User: A loop tryptophan stands out at this site on a Gp36 family phage protein from Luteibacter. How does a minibinder meet it?

Target: MQITAAQLVTRFGAEEIAAIAVPKWLDPLTPDQMSAAANGDDLSQWADAAKLSAQSALSRIETVSGRAATELAYYLRFRAPTADAPVWLPDDTLELARYHLYDAAGNADSTVRLRYQDVIKRLKALMDEDAANGVSEGDKGGAPVVISNPRVFSRNTLRRW

Starting binder: HKSLEELALEAAKGLSDHERYQFIKNMNEAAEELKENGMSKEEVEKFLKKTLRSYLRRKARRQ

A model of the two together, with the target as the first chain:
């Protein structure tokens, strides 16, 4: 699951995202500039200061999105490949990225941290449920796929840590 | 008349060691981007000094 700057701006607003994605020492972006950058608009004609701020913000977003994706992959590692994503997962994924943006910016915010903790609790509960379904019998992580019916079902490599 | 290094050190006051490392890394990345955009070494230094002076002015107003 890939998290994009456009998704973050749509979900949380350009003003908030610009405030935490643009490094503090660089010139701030307006909300319109943040939105344009997040939507992939051509920046080649922008003034050097705004272009630098936008490029830096997008780079920070890419970094924290990678961290959020790695974190998510950890919690989903026991999930069957054919399982439907929980309805809440897309919104919670964006909350993970937002938290990591605040952390990267050095901005403490108790509401954002509490929401992050709630997301982690839901992900952990999902992971524990998936692990129980996959770990109860022969641990087949990394093993050849066992096909017992038309639906293909891959096994998790992690067994009893 | 402050050097780029002196302005960077002033801008870094109050940052944790980790934040300071990230700030310096980000400055180096910005310098490289400006060079790729066609700026000379002298133009990059002038640009970064201007940026840091603007930041220090904003930082002082927020206190």
């Amino acid at each position: 699951m890939q998290i994009t700057a456009a998704q973050l701006v749509t979900r949380f607003g350009a003003e908030e995202i610009a405030a935490i994605a643009v490094p503090k020492w660089l010139d701030p972006l307006t909300p319109d500039q943040m939105s344009a950058a997040a939507n992939g608009d051509d920046l080649s004609q922008w003034a050097d200061a705004a272009k630098l701020s936008a490029q830096s913000a997008l780079s920070r977003i890419e970094t924290v999105s990678g961290r959020a994706a790695t974190e998510l992959a950890y919690y989903l590692r026991f999930r069957a490949p054919t399982a439907d994503a929980p309805v809440w997962l897309p919104d919670d994924t964006l909350e993970l990225a937002r938290y990591h943006l605040y952390d990267a910016a050095g901005n403490a915010d108790s509401t954002v941290r509490l929401r992050y903790q709630d997301v982690i609790k839901r992900l952990k509960a999902l992971m524990d449920e998936d692990a129980a379904n996959g770990v109860s019998e022969g641990d087949k992580g990394g093993a050849p796929v066992v096909i017992s019916n038309p639906r293909v079902f891959s096994r998790n490599t992690l067994r009893r840590w | 008349h402050k050097s780029l290094e002196e302005l960077a050190l002033e801008a870094a006051k109050g940052l944790s060691d980790h934040e300071r490392y990230q700030f310096i890394k980000n400055m180096n990345e910005a310098a490289e981007e400006l060079k790729e955009n066609g700026m000379s070494k002298e133009e990059v230094e002038k640009f970064l000094k201007k940026t840091l002076r603007s930041y220090l002015r904003r930082k002082a107003r927020r206190q």

Reply: Its second and third helices surround that residue, target Trp25. All structures and outcomes here are computed predictions, not measurements.

User: Binder Asn26, in helix 2, touches target Pro23 and Trp25, hydrogen-bonding to the latter. Which binds more tightly, Asn26Ser or the starting design?

Reply: Asn26Ser, by prediction, so it carries forward. Serine keeps the hydrogen bond, and new ones form elsewhere, to target Asp103 and Gln55. The smaller side chain may let the helix settle better.

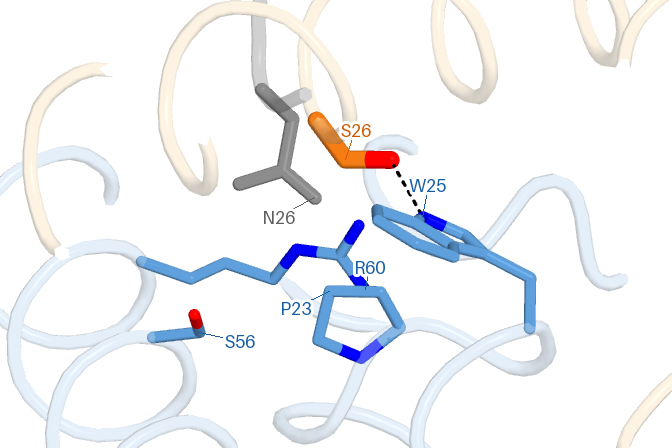
Asn26Ser near target Pro23 and Trp25, with the old side chain gray, the new orange and target residues blue. Only one of the repeated predictions is pictured each time, with dashes for its possible hydrogen bonds; the discussion ignores those that don't recur across predictions.

User: Ser54, in helix 3, grazes target Asp27. Should Ser54Arg go into affinity maturation?

Reply: Yes; it boosts predicted binding and is kept. Arginine forms a salt bridge with that aspartate, the likely source of the gain.

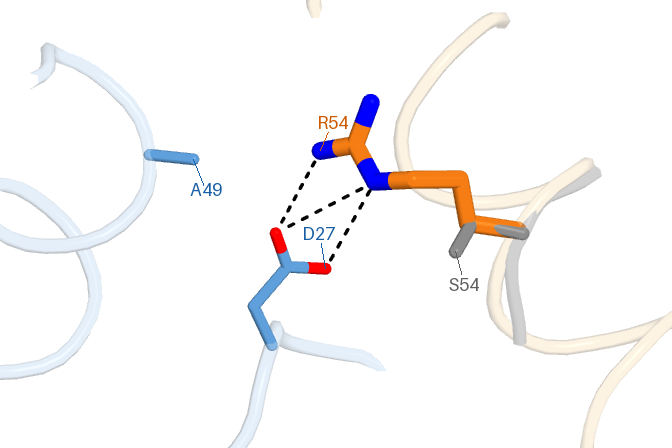
Ser54Arg near target Asp27.

User: Glu19 brushes target Gly106. Is Glu19Gln a help, a hindrance or neither?

Reply: Neither, in the prediction, so it is left out. Glutamine is equally peripheral, suggesting this charge matters little.

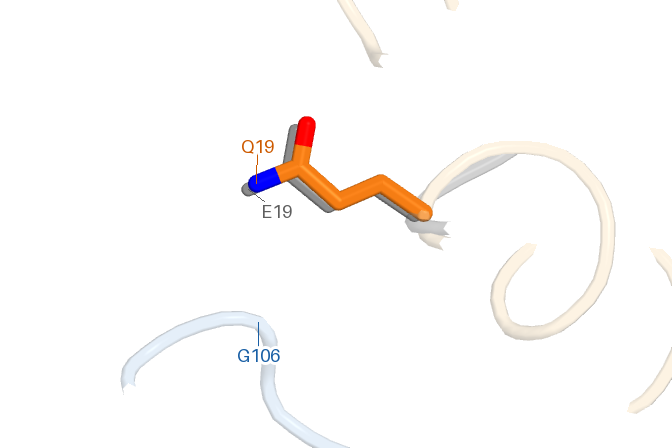
Glu19Gln near target Gly106.

User: Ser26 hydrogen-bonds to target Trp25, Ala30 touches target Trp25 and Leu52, and Phe47 meets target Asp48, Ala49 and Leu52. True or false: with Ser26Trp, Ala30Phe and Phe47Leu, binding falls below the best design so far.

Reply: True; predicted binding is far worse, so they are dropped. Leucine keeps the old contacts, but the binder shifts, both new rings reach target Ser56, and the Trp25 hydrogen bond goes. Crowding is plausible, though no substitution is isolated.

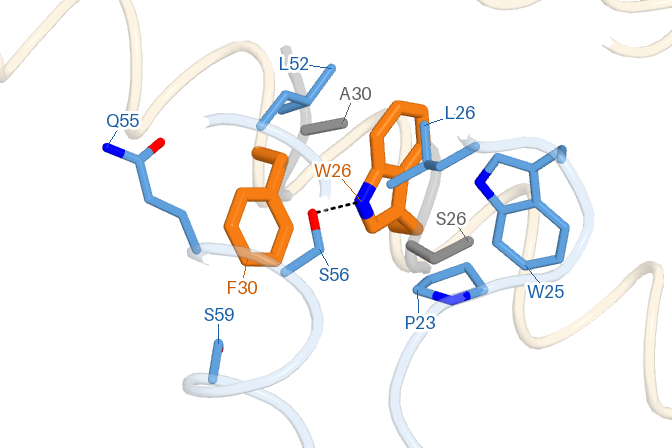
Ser26Trp and Ala30Phe near target Trp25, Leu52 and Ser56.

User: His18 hydrogen-bonds to the backbone of target Asp103. Which way does His18Arg move binding?

Reply: No real change is predicted, so histidine stays. Arginine keeps that bond and adds a salt bridge to Asp103, perhaps too exposed to pay off.

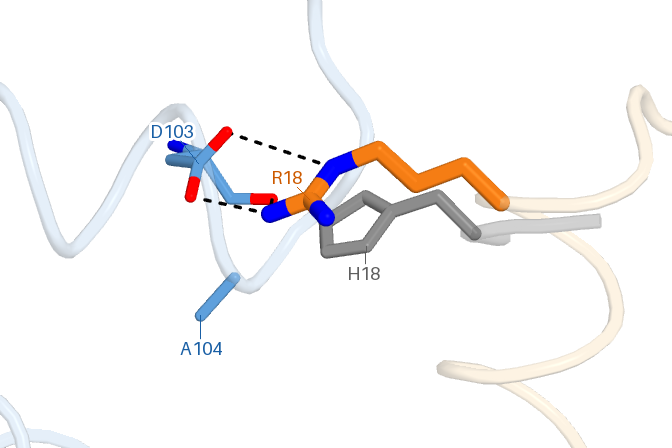
His18Arg near target Asp103.

User: Binder Leu52, in helix 3, rests against target Trp25. Does Leu52Tyr impair binding?

Reply: Yes, severely in the prediction, so leucine stays. Tyrosine finds no lasting contact, and binder Ala30 also loses the tryptophan. The ring probably doesn't fit where leucine does.

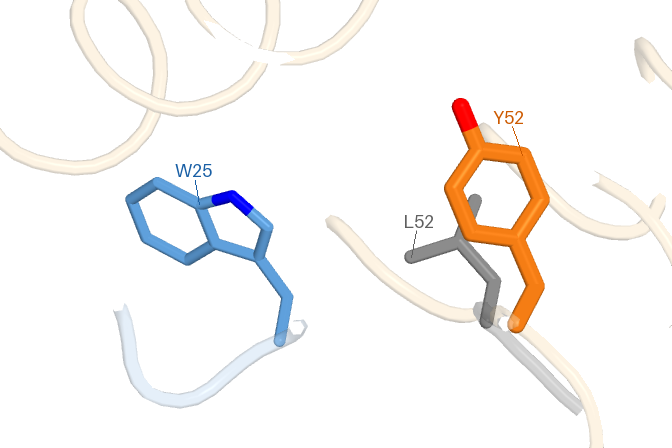
Leu52Tyr near target Trp25.

User: Glu33 lies against target Gln55. Which binds more tightly, Glu33Ser or the best design so far?

Reply: Neither; they are predicted to be equivalent, so glutamate stays. Serine hydrogen-bonds to Gln55, apparently an even trade.

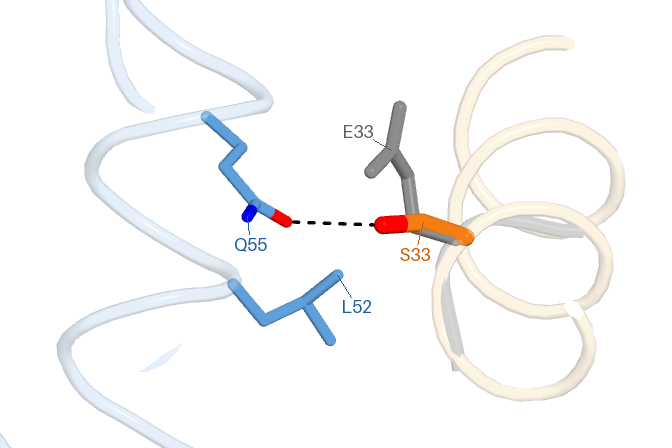
Glu33Ser near target Leu52 and Gln55.

User: Phe47 touches target Asp48, Ala49 and Leu52, binder Leu52 touches target Trp25, and Arg54 pairs with target Asp27. Should Phe47Ala, Leu52Ile and Arg54Asn advance together?

Reply: No; they greatly undermine predicted binding. Alanine and isoleucine lose contact, asparagine offers Asp27 only a hydrogen bond, and the binder moves. Lost packing may be responsible, but the three effects can't be separated.

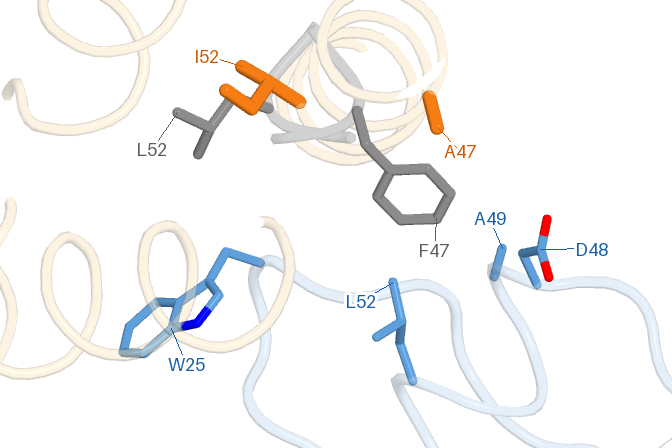
Phe47Ala and Leu52Ile near target Trp25, Asp48, Ala49 and Leu52.

User: Asn37 hydrogen-bonds to target Gln55. What is your verdict on Asn37Gln?

Reply: It is predicted neither to help nor to hinder, and isn't kept. The longer amide makes the same bond, so either length seems to serve.

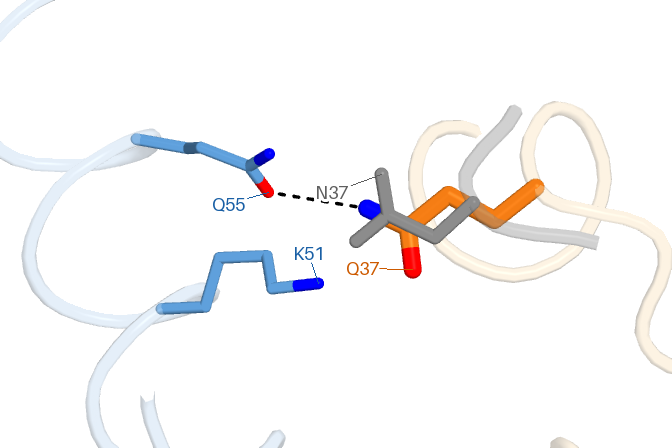
Asn37Gln near target Lys51 and Gln55.

User: Leu34 touches target Leu52, Leu48 touches target Trp25, and Tyr55 lines target Lys24 and Trp25. True or false: Leu34Tyr, Leu48Glu and Tyr55Phe together weaken binding.

Reply: True; the prediction is far worse, and they are discarded. No reliable arrangement of the complex emerges, so contacts can't explain it. A charge beside the tryptophan is one suspect.

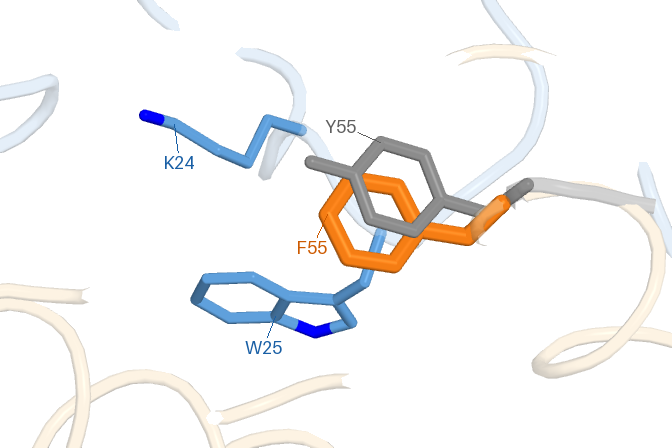
Tyr55Phe near target Lys24 and Trp25.

User: Thr51 sits against target Trp25 and Leu26. In which direction does Thr51Tyr take binding?

Reply: Sharply downward, by prediction, so it is rejected. Tyrosine also reaches target Ala49 and Leu52, while binder Phe47 loses Ala49. The rigid ring may crowd its neighbors despite touching more.

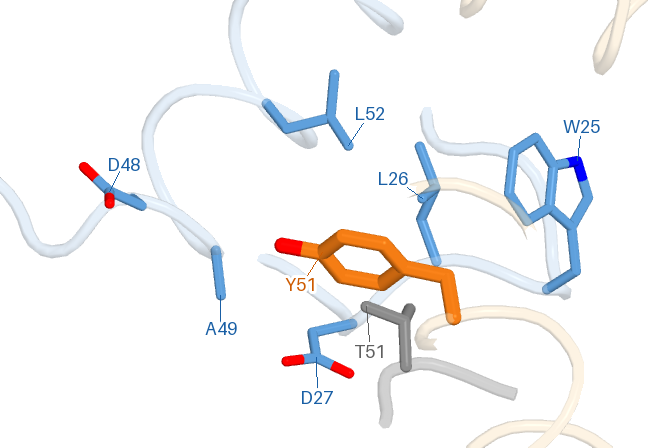
Thr51Tyr near target Trp25, Leu26, Ala49 and Leu52.

User: Met27 also borders target Trp25. Does Met27Leu impair binding?

Reply: No; predicted binding is intact but no better, so methionine stays. Leucine supplies the same nonpolar contact, which seems sufficient.

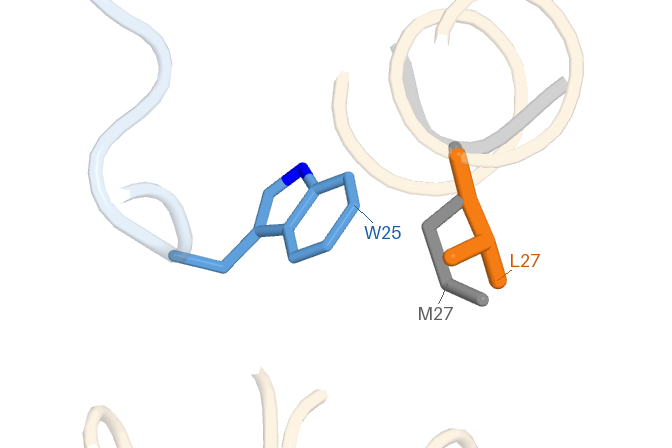
Met27Leu near target Trp25.

User: Back to Thr51, beside target Trp25 and Leu26: how does Thr51Met compare with the best design so far?

Reply: They look equivalent in the prediction, so threonine remains. Methionine keeps both contacts and adds target Ala49, its flexible chain presumably adapting where tyrosine can't.

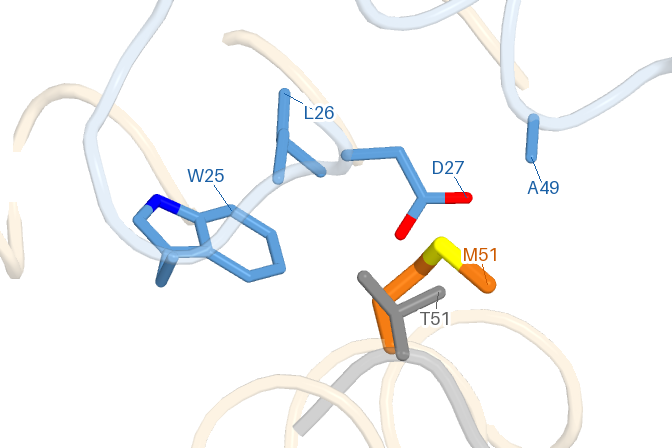
Thr51Met near target Trp25, Leu26 and Ala49.

User: Glu29 has no consistent target contact, Glu33 meets target Gln55, and Phe47 meets target Asp48, Ala49 and Leu52. Should Glu29Asp, Glu33Ile and Phe47Gln go forward?

Reply: Yes; predicted binding improves, and all three are kept. Isoleucine spreads across Leu52, Gln55 and Ser56 on the target helix, while aspartate stays clear and glutamine only skims target Asp48 and Ala49. The broader nonpolar contact is a plausible cause, though it isn't isolated.

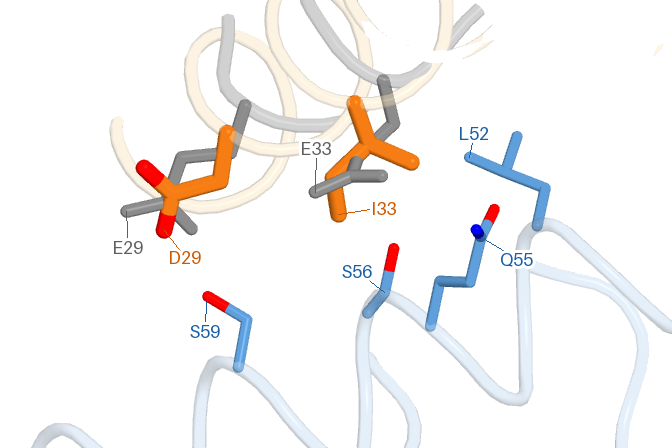
Glu33Ile and Glu29Asp near target Leu52, Gln55, Ser56 and Ser59.

User: Thr51 touches target Trp25 and Leu26, Arg54 pairs with target Asp27, and Tyr55 lines target Lys24 and Trp25. Do Thr51Pro, Arg54Ser and Tyr55Phe help or hinder?

Reply: Neither, as predicted, so none is adopted. Proline and phenylalanine preserve the contacts, while serine gives up the salt bridge. That bridge seems dispensable here, unless the other substitutions compensate.

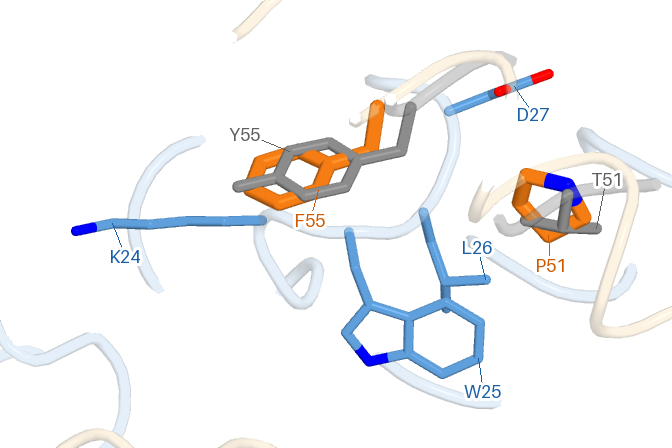
Thr51Pro and Tyr55Phe near target Lys24, Trp25 and Leu26.

User: Ala30 touches target Trp25 and Leu52, and Asn37 bonds to target Gln55. Arg58 hydrogen-bonds to the target backbone at Lys24 and Leu26 and pairs with Asp27. True or false: Ala30Leu, Asn37Asp and Arg58Leu together weaken binding.

Reply: True, greatly in the prediction, so they are dropped. Aspartate keeps its bond, but binder Leu58 loses the loop, binder Leu30 retains only Trp25, and the pose changes. Lost anchoring, crowding or both could be responsible.

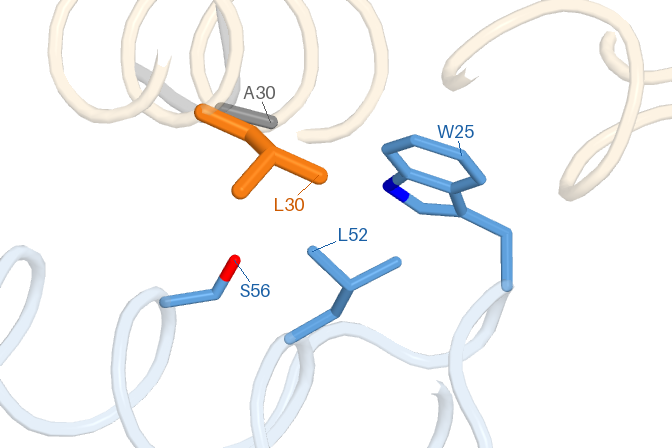
Ala30Leu near target Trp25, Leu52 and Ser56.

User: Phe23 touches target Trp25, Lys25 grazes target Thr63, and Arg54 pairs with target Asp27. Which way do Phe23Tyr, Lys25Val and Arg54Phe move binding?

Reply: Predicted binding holds level, so none is kept. Tyrosine maintains the tryptophan contact, valine makes none, and phenylalanine leans on Asp27. Binder Asp29 gains a hydrogen bond to target Ser59, possibly offsetting the lost salt bridge.

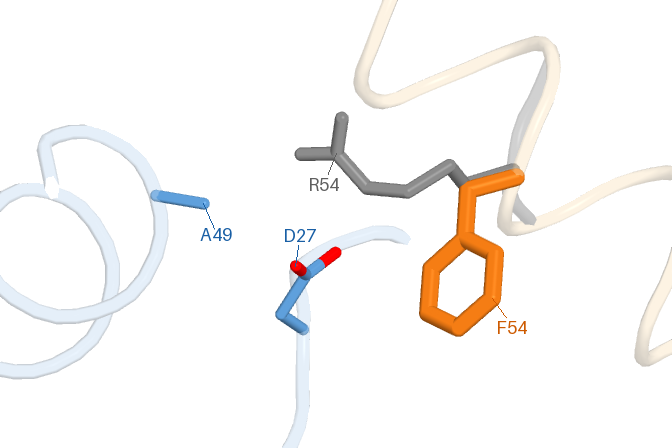
Arg54Phe near target Asp27.

User: Which design is best overall, and what does this target want?

Reply: The one with Asn26Ser, Glu29Asp, Glu33Ile, Phe47Gln and Ser54Arg, predicted to bind far better than the start.

Final binder: HKSLEELALEAAKGLSDHERYQFIKSMNDAAEILKENGMSKEEVEKQLKKTLRRYLRRKARRQ

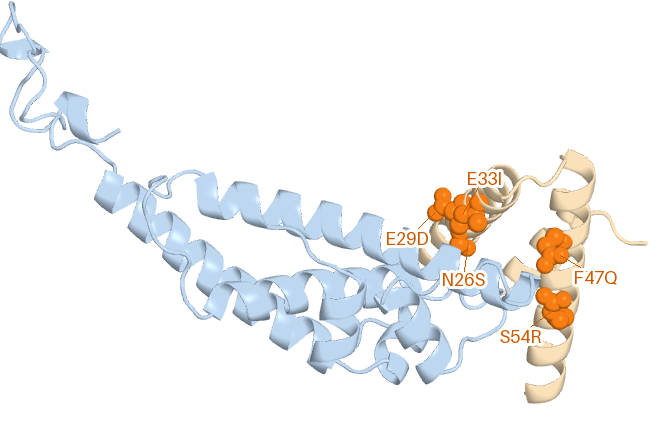
The final complex, with the target pale blue, the binder pale orange and the changed side chains as orange spheres.

The predictions favor enclosing target Trp25 with binder Phe23, Met27, Ala30, Leu48, Thr51, Leu52 and Tyr55, plus a small hydrogen-bonding residue at 26. Leucine is tolerated at 27 and methionine at 51, as are close aromatic relatives at 23 and 55 in combined variants.

Against the target helix, they favor nonpolar residues at binder positions 33 and 34 beside target Leu52, and an amide at 37 for target Gln55. Along the target loop, Arg58 grips the backbone and Asp27, while Arg54 appears helpful but replaceable.

They disfavor tyrosine at binder position 51 or 52. Less certainly, since these come only in combinations, they warn against bulk at 26 or 30, charge at 48 and losing Arg58.